# Side-chain changes in an antibody Fv designed against the copper chaperone CopZ

The starting design is an antibody Fv modelled against the copper chaperone CopZ. Its heavy chain (HC) lays CDR-H2 against a target helix and runs CDR-H3 along a target strand, pairing backbone to backbone. The light chain (LC) covers the neighbouring sheet and a loop. All structures and binding changes here are computational predictions, not observations.

Target sequence: MQVFNVQGMSCGHCVKAITQALQAKDPAASVRIDLAAKEVGVESTLTVDQVIAAISEEGYDVKVA

Starting design: VH: QVQLVQSGAEVKKPGSSVKVSCKASGGSLDDFGISWVRQAPGQGLEWMGWINPIIDTANYAQKFQGRVIITADESSNTAYMELNSLKSEDTAVYYCAKDNFLEEDGNRYEVTSHLDIWGQGTMVTVSS VL: DIVLTQTPLSLPVSLGDQASISCRSSQSLVDIFGVYRLHWYLQKPGQSPKLLIYKVSNRASGVPDRFSGSGSGTDFTLKISRVEAEDLGVYFCSQRSSPLLFTFGAGTKLELK

Folding the sequences together gives this model.
Amino acid sequence: MQVFNVQGMSCGHCVKAITQALQAKDPAASVRIDLAAKEVGVESTLTVDQVIAAISEEGYDVKVA
Amino acid sequence: QVQLVQSGAEVKKPGSSVKVSCKASGGSLDDFGISWVRQAPGQGLEWMGWINPIIDTANYAQKFQGRVIITADESSNTAYMELNSLKSEDTAVYYCAKDNFLEEDGNRYEVTSHLDIWGQGTMVTVSS
Amino acid sequence: DIVLTQTPLSLPVSLGDQASISCRSSQSLVDIFGVYRLHWYLQKPGQSPKLLIYKVSNRASGVPDRFSGSGSGTDFTLKISRVEAEDLGVYFCSQRSSPLLFTFGAGTKLELK
Repeated sequence: MQVFNVQGMSCGHCVKAITQALQAKDPAASVRIDLAAKEVGVESTLTVDQVIAAISEEGYDVKVA
Repeated sequence: QVQLVQSGAEVKKPGSSVKVSCKASGGSLDDFGISWVRQAPGQGLEWMGWINPIIDTANYAQKFQGRVIITADESSNTAYMELNSLKSEDTAVYYCAKDNFLEEDGNRYEVTSHLDIWGQGTMVTVSS
Repeated sequence: DIVLTQTPLSLPVSLGDQASISCRSSQSLVDIFGVYRLHWYLQKPGQSPKLLIYKVSNRASGVPDRFSGSGSGTDFTLKISRVEAEDLGVYFCSQRSSPLLFTFGAGTKLELK
């Protein structure tokens, strides 16, 4: 179970960008995003560090929740 | 309202290939994916694979890996499923279905996991 | 793979009966947010499947309230409070716990006695 706090998310474009970044690395990744809570939930074979790297590469500040 | 209309029935010989089309209307293939599901006569449903609009890549069930190619042409708003090296066991109805779109629920977004709109089905018969 | 086992495979009813169909998963389907990606489809004779219930208990658009879904963990149930002629056909449960992990149950045929 992996939940991340992600700063800088403001709209649906952010949702697609983050989902794309994760699914490009793991096409089986399940992604759920709560814009108000600034949370991204990920179920994937990716490690915590890999998820952080993928989201950070899109320009967001990310840490484990 | 999204609709999916598939190409007509086909009769094929073993060893040949079939390419089934699935034309979308009332929505854009930019915004949702297409899954392909088949049903042999008198049998249940079998997921074959899908094309994911978020990453623009197709992925396949293990059973079909290497024999199926799923593509989309966004300019014609049409998805395709090609099945190669046909065998008599591939005789089935092939369905396309709307898949993997972003759904907003209050403050939350998720990629859907259900198939809400289905095409009418395409019968493919493989016989000598 | 996740195996879905439906019982019964055939369910003879009279119109107006209550019907109950079970779907059991080989492993828990809950995700990190407590959501189950377990869905039900109805295929009427000669037709494409139609989404009936998604995420255990949510009725799809246009589905009458006589249909209800419930369950958690590995055990899920579809109920029809009063069977009508238009409800006859084959009911499939499905799960999609991840984008590439997508399986169907074998189906339950709802038919007249």

Numbering is sequential along each chain. Binder residues are marked HC or LC; unmarked residues belong to the target. Each step modifies the best design so far, the incumbent, and is compared with it.

## HC R108I and LC I32A

HC R108 forms a salt bridge with D34, while LC I32 lies against M1, G41 and E43. With both replaced, the design outperforms the start in silico and becomes the incumbent. HC I108 packs across R32 and D34, and LC A32 keeps M1 and gains a backbone hydrogen bond to E43, although LC S97 loses its bond to S30. Removing a positive charge near R32 may offset the lost salt bridge.

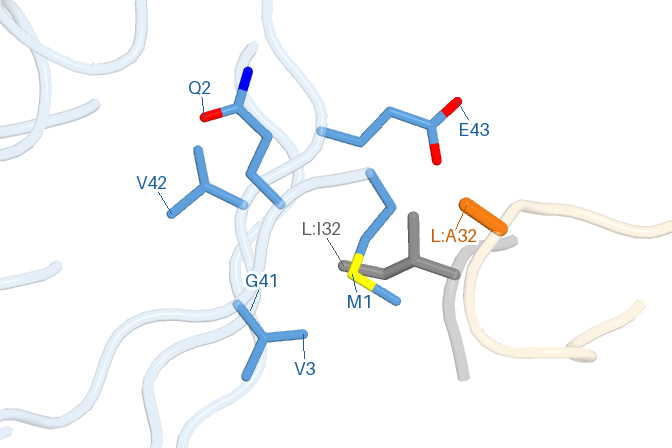
LC I32A near M1, G41 and E43, with the old side chain gray, the new one orange and target residues blue. Throughout, dashed lines are the polar contacts of just the one model drawn; the discussion ignores those that don't recur across predictions.

## HC Y109S and LC D31S

HC Y109 packs against G12, V15 and L35 and pairs its backbone with I33; LC D31 grazes E43. The variant is predicted to bind more weakly and is dropped. HC S109 retains the backbone bond and V15 but loses G12 and L35, while LC S31 remains peripheral. The missing ring probably leaves a nonpolar patch uncovered.

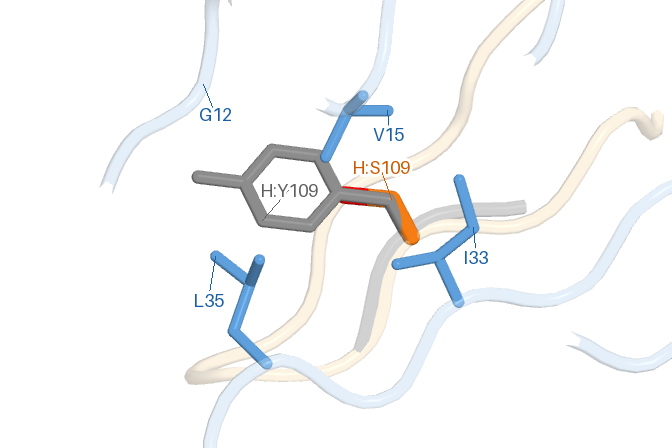
HC Y109S with G12, V15, I33 and L35.

## HC L102Y, HC V111I, LC D31E and LC L100F

HC L102 rests on V15, K16 and T19, and HC V111 shares a backbone hydrogen bond with V31. LC D31 skims E43, and LC L100 touches A28. The combination underperforms badly in silico. HC Y102 loses steady contact and HC I111 loses the backbone bond, whereas the LC replacements touch what their predecessors did. A weakened grip on the helix is one plausible cause.

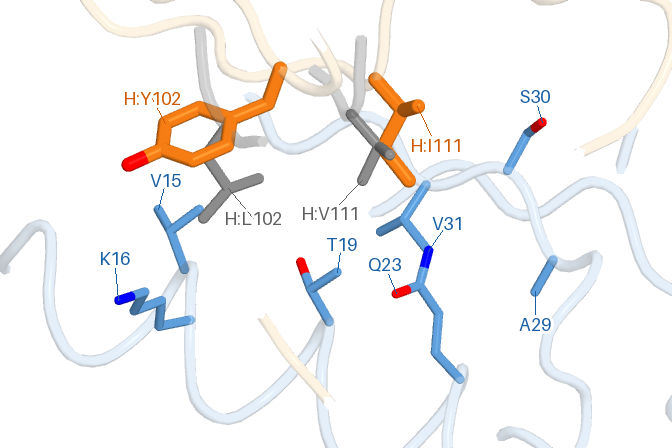
HC V111I and HC L102Y near V15, K16, T19 and V31.

## HC N52I, HC T57V, HC V111I and LC S98N

In the incumbent, HC N52 hydrogen-bonds to Q23, HC T57 meets P27, HC V111 pairs with V31, and LC S98 has no steady partner. These changes are together predicted to be helpful, and all are carried forward. HC I52 packs on Q23, HC V57 on P27 and HC I111 on T19, while LC N98 brushes A28. Nonpolar packing appears to compensate for the lost hydrogen bonds. HC V111I is evidently tolerable in this company, so it is unlikely to explain the previous step alone.

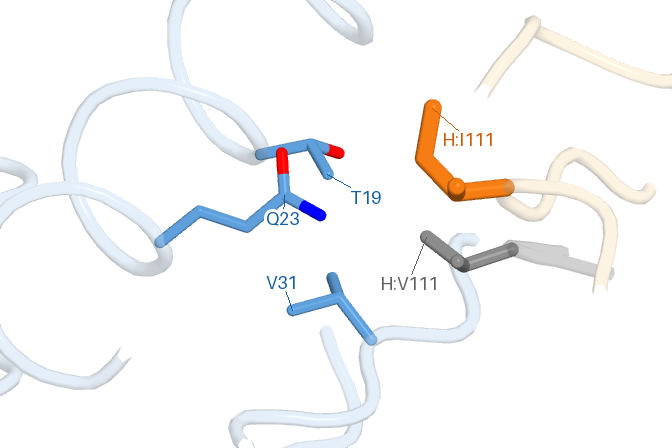
HC V111I with T19, Q23 and V31.

## HC D31R, HC I52N, HC L102M and HC E110Y

HC D31 and HC E110 form salt bridges with K16 and R32, respectively; HC I52 contacts Q23, and HC L102 contacts V15. Predicted binding is much weaker after these changes. HC R31, HC N52 and HC M102 all lack steady contacts, though HC Y110 packs on R32 and hydrogen-bonds to it. Losing both salt bridges, and introducing a positive charge near K16, probably contributes.

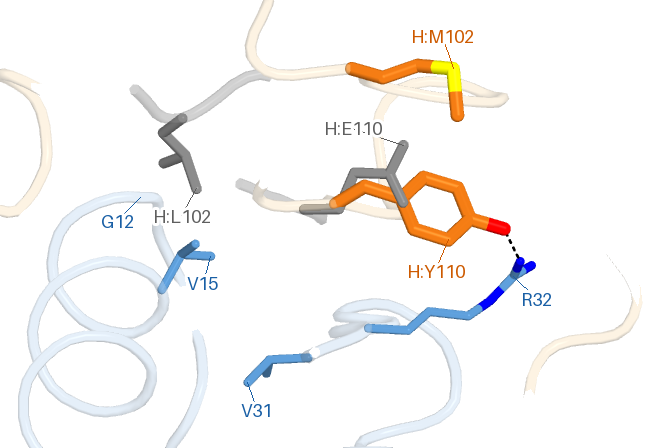
HC E110Y and HC L102M with G12, V15, V31 and R32.

## HC D30A, HC N59I, HC N100D and LC P99A

HC D30 makes a backbone hydrogen bond with K16, HC N59 lies on P27, HC N100 hydrogen-bonds to Q23, and LC P99 touches A28. This set is predicted to be harmful. HC I59 and HC D100 preserve their contacts, but HC A30 scarcely reaches K16 and LC A99 leaves A28. The alanines are the likelier culprits, and removing proline may also loosen CDR-L3.

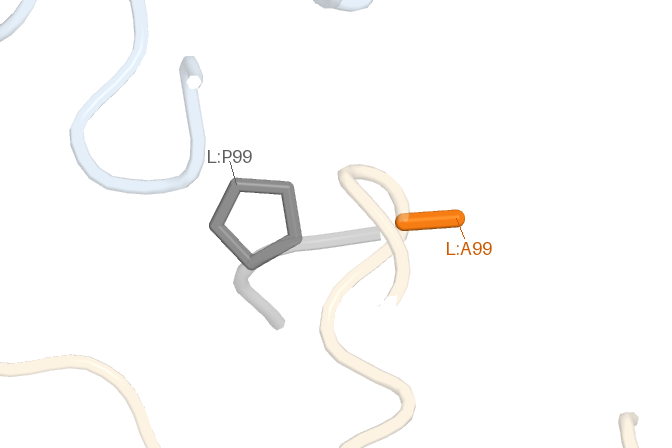
LC P99A, with the old binder laid onto the new pose and no target residue close enough to draw.

## HC E110Y and LC F33Y

HC E110 pairs with the charge of R32, and LC F33 spreads over M1, S30, V31, R32, G41, V42 and E43. The variant underperforms sharply in silico and yields no reliable complex. The added hydroxyl at LC position 33 may fit poorly against the sheet, but removal of the HC E110 charge, shared with an earlier setback, could equally be responsible.

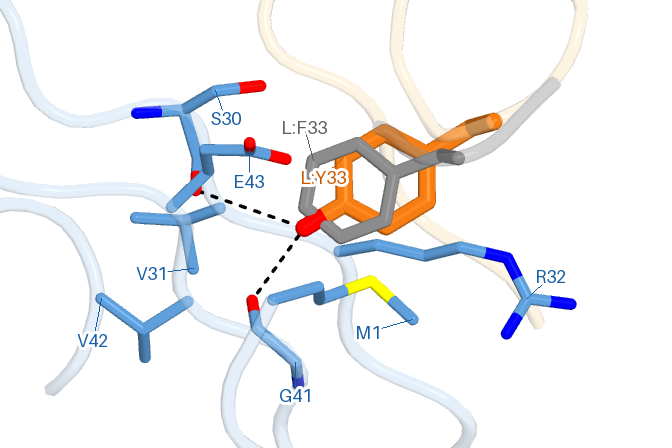
LC F33Y with M1, S30 to R32 and G41 to E43.

## HC D31W and LC L100Y

Here aromatics replace HC D31, the salt-bridge partner of K16, and LC L100, which sits on A28. The pair is predicted to be very harmful, and the binding mode becomes uncertain. Tryptophan cannot supply the negative charge, and tyrosine may crowd the target loop.

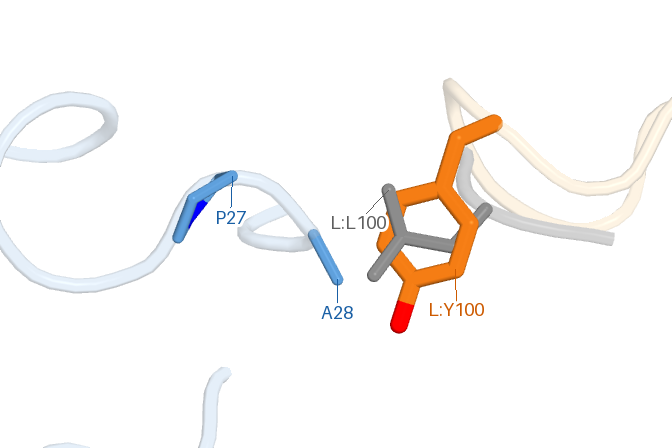
LC L100Y beside P27 and A28.

## HC L29I, HC V57I, HC I108R and HC L115F

HC V57 packs on P27 and HC I108 on R32 and D34; HC L29 and HC L115 have no steady target contact. The resulting design is predicted to bind far more weakly, with no trustworthy placement. Restoring arginine near R32 may be unfavourable, but the other changes could also distort the loops.

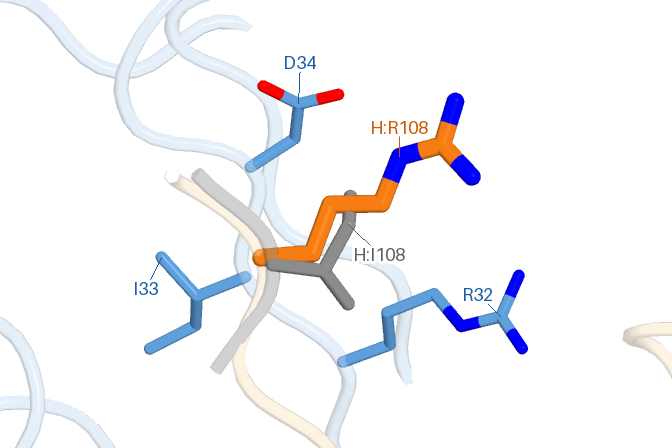
HC I108R with R32, I33 and D34.

## HC A58I and LC S97L

Neither HC A58 nor LC S97 steadily touches the target in the incumbent. The variant outperforms it in silico and takes its place. The new side chains make no steady contact either, and HC I54 loses its packing on Q20, so the contacts do not explain the gain. An effect on loop shape is possible.

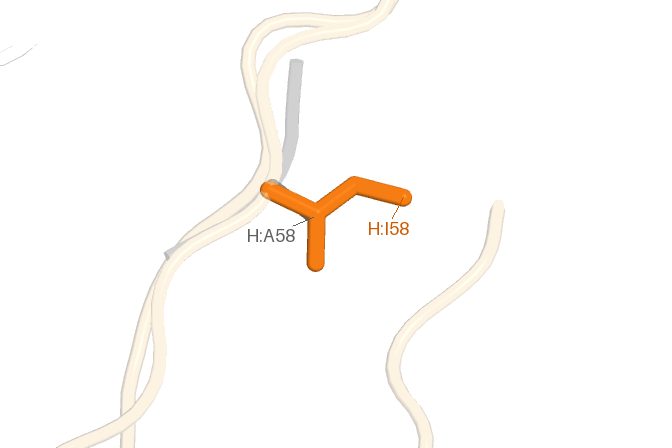
HC A58I, with no target residue close enough to draw.

## HC I54Y and LC A32T

HC I54 now only grazes Q20, while LC A32 packs against M1 and E43. Enlarging both is predicted to weaken binding. HC Y54 does pack on Q20, but LC T32 loses M1. A branched side chain may suit this edge of the sheet less well than alanine.

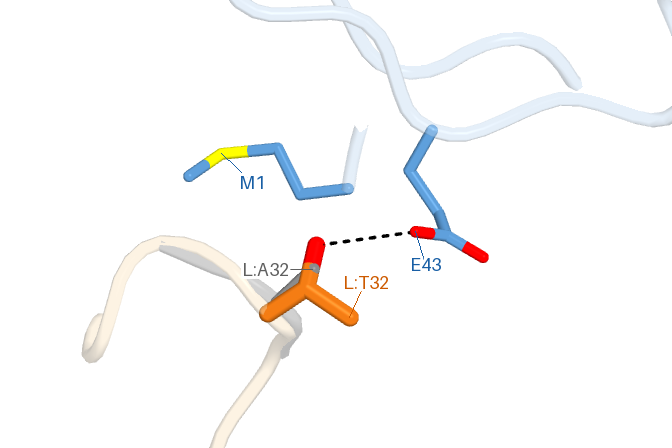
LC A32T with M1 and E43.

## HC N59Q and LC F33W

HC N59 contacts P27, and LC F33 covers the sheet around R32 and G41. This step underperforms by a wide margin in silico. HC Q59 keeps P27, but LC W33 loses V42, and the bond between HC D30 and K16 disappears. The larger ring may shift the whole Fv.

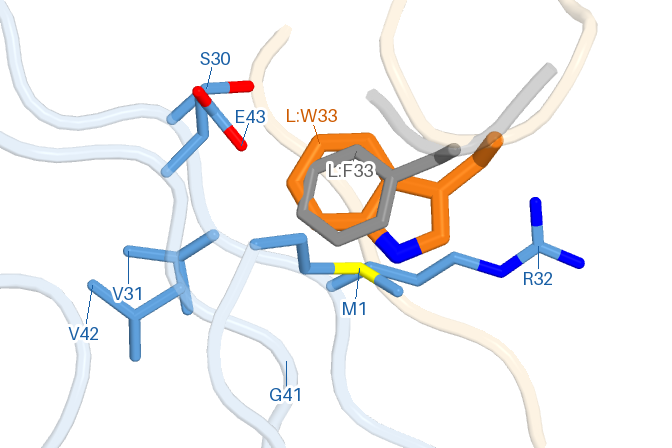
LC F33W with M1, S30 to R32 and G41 to E43.

## HC D31P and LC F33Q

These changes remove the HC D31 salt bridge to K16 and the LC F33 ring from the sheet. Their predicted effect is severely harmful, and no dependable structure emerges. Proline lacks the charge and restricts the backbone, while glutamine offers no flat nonpolar face; either could account for the result.

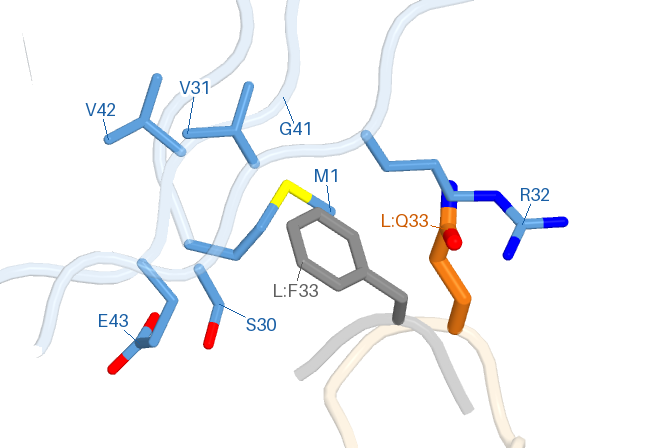
LC F33Q laid onto the earlier design's pose, with M1, S30 to R32 and G41 to E43.

## HC I54V, HC N59R, HC N100D and HC L102I

HC I54 and HC N100 lightly touch Q20 and Q23, respectively. HC N59 rests on P27, and HC L102 on V15 and K16. Much weaker binding is predicted, and the variant cannot be placed with confidence. Isoleucine branches closer to the backbone than leucine and may miss the helix, although this step cannot single it out.

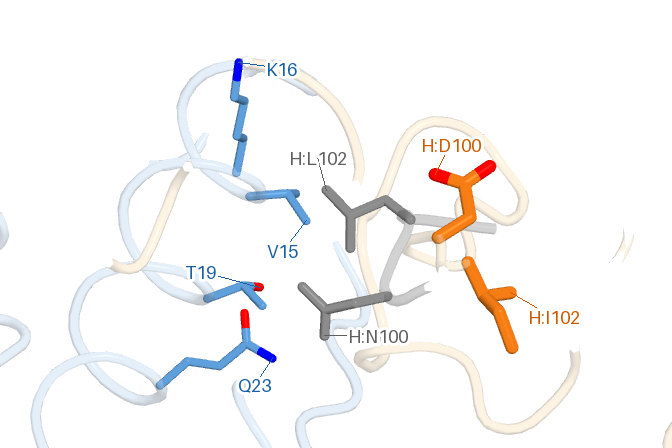
HC L102I and HC N100D laid onto the earlier design's pose, with V15, K16, T19 and Q23.

## HC I55L, HC N107S, HC I108V and LC A32I

HC I55 spans Q20, Q23 and A24, while HC N107 pairs with the L35 backbone and touches A36. HC I108 covers R32 and D34, and LC A32 meets M1 and E43. In silico, the variant underperforms greatly. HC S107 adds a hydrogen bond to D34 and HC V108 keeps its partners, but HC L55 moves toward K16 and T19, and LC I32 trades M1 for Q2. Other contacts with K16, P27 and G12 vanish, suggesting a displaced interface.

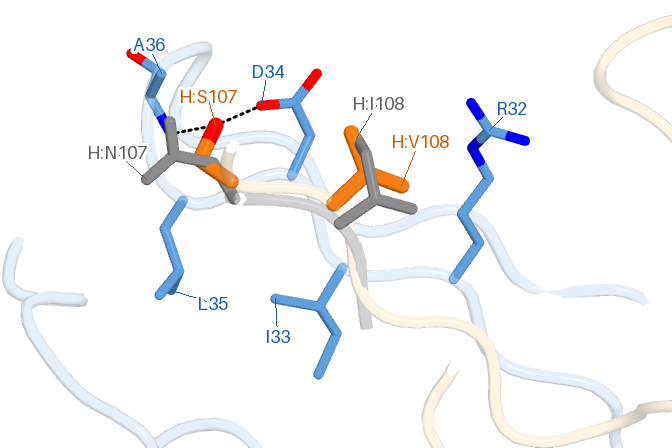
HC N107S and HC I108V along R32 to A36.

## HC V57I and HC L102I

HC V57 sits on P27, and HC L102 on V15 and K16. Though chemically conservative, the changes are predicted to be strongly harmful. HC I57 moves to Q23, HC I102 loses steady contact, and both HC D30 and HC D31 release K16. Side-chain shape, beyond hydrophobicity alone, seems to matter along this helix.

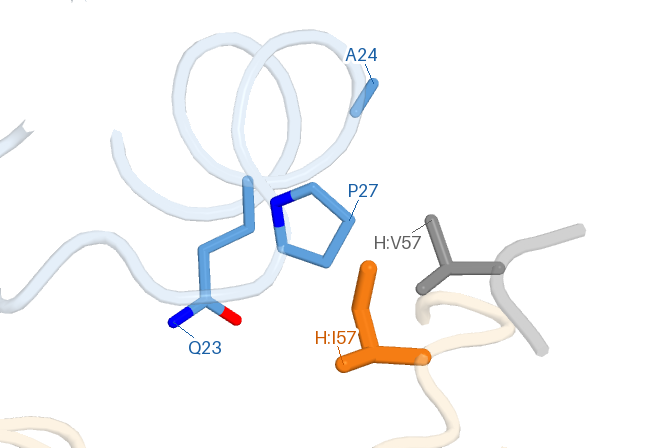
HC V57I with Q23, A24 and P27.

## HC N107I and LC F33W

HC N107 lies on A36 and bonds to the L35 backbone; LC F33 lies on the sheet. The design is predicted to bind much more weakly, and its geometry is unresolved. Tryptophan again accompanies a large loss, though isoleucine could also disturb the CDR-H3 backbone.

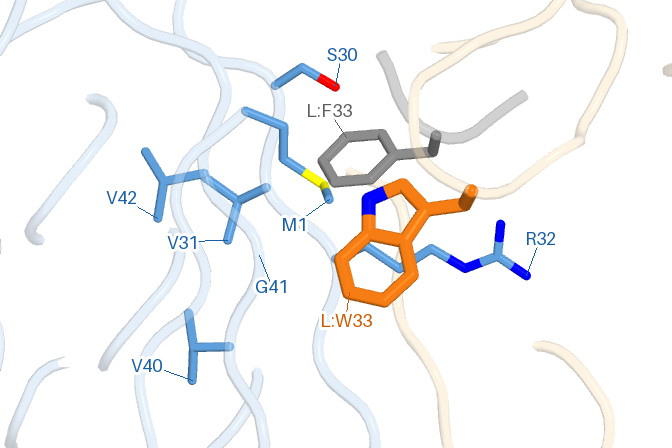
LC F33W with M1, S30 to R32 and V40 to V42.

## HC I55L, HC N100Q, HC Y109R and LC V35E

HC I55 contacts Q20, Q23 and A24, and HC Y109 covers G12, V15 and L35. HC N100 and LC V35 just reach Q23 and R32, respectively. The set is predicted to be highly harmful. HC Q100 hydrogen-bonds to Q23, but HC L55 loses A24 and HC R109 loses G12. LC E35 stays marginal, and the salt bridge from HC E110 to R32 breaks. These scattered losses probably outweigh the new bond.

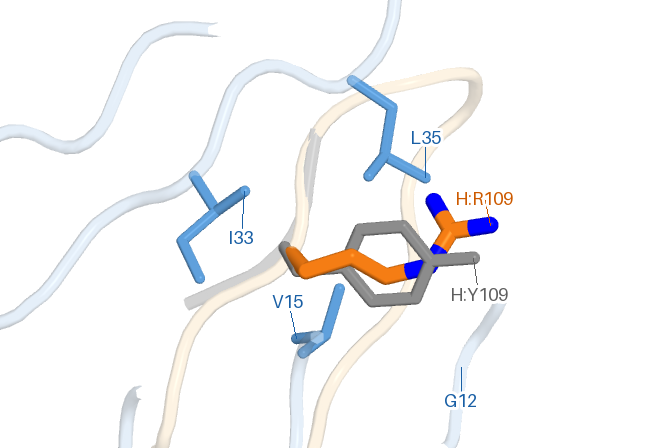
HC Y109R with G12, V15, I33 and L35.

## The resulting design and what CopZ asks of a binder

The best design carries HC N52I, T57V, A58I, R108I and V111I, with LC I32A, S97L and S98N. It far outperforms the start in silico, and its interface is modelled with confidence.

Final sequence: VH: QVQLVQSGAEVKKPGSSVKVSCKASGGSLDDFGISWVRQAPGQGLEWMGWIIPIIDVINYAQKFQGRVIITADESSNTAYMELNSLKSEDTAVYYCAKDNFLEEDGNIYEITSHLDIWGQGTMVTVSS VL: DIVLTQTPLSLPVSLGDQASISCRSSQSLVDAFGVYRLHWYLQKPGQSPKLLIYKVSNRASGVPDRFSGSGSGTDFTLKISRVEAEDLGVYFCSQRLNPLLFTFGAGTKLELK

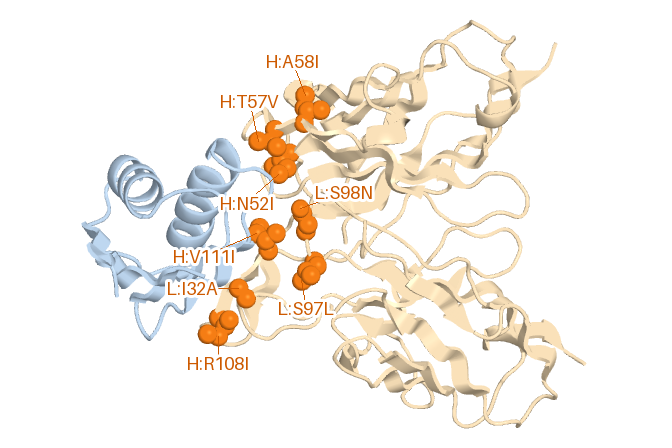
The final complex, with the target pale blue, the binder pale orange and side chains that differ from the start as orange spheres.

Because every step combines changes, preferences at single positions remain inferences. The predictions favour a CDR-H3 that pairs with the I33 and L35 backbone through HC Y109 and HC N107, with the tyrosine ring covering G12, V15 and L35. They also favour acidic partners for the target's positive charges: HC D31 for K16 and HC E110 for R32.

Along the helix and adjoining loop, the preferred side chains are aliphatic and specifically shaped: HC L102 on V15 and K16, HC I111 on T19 and Q23, HC I55 on Q20 to A24, and HC V57 on P27. LC P99 and LC L100 cover A28. The sheet is best served by phenylalanine at LC position 33, a small neighbour at LC position 32, and nonpolar HC I108 over R32 and D34.

The predictions argue against removing either salt bridge, replacing HC Y109 or LC F33, or treating leucine and isoleucine as interchangeable. An added hydrogen bond is not enough when established contacts are lost along with it.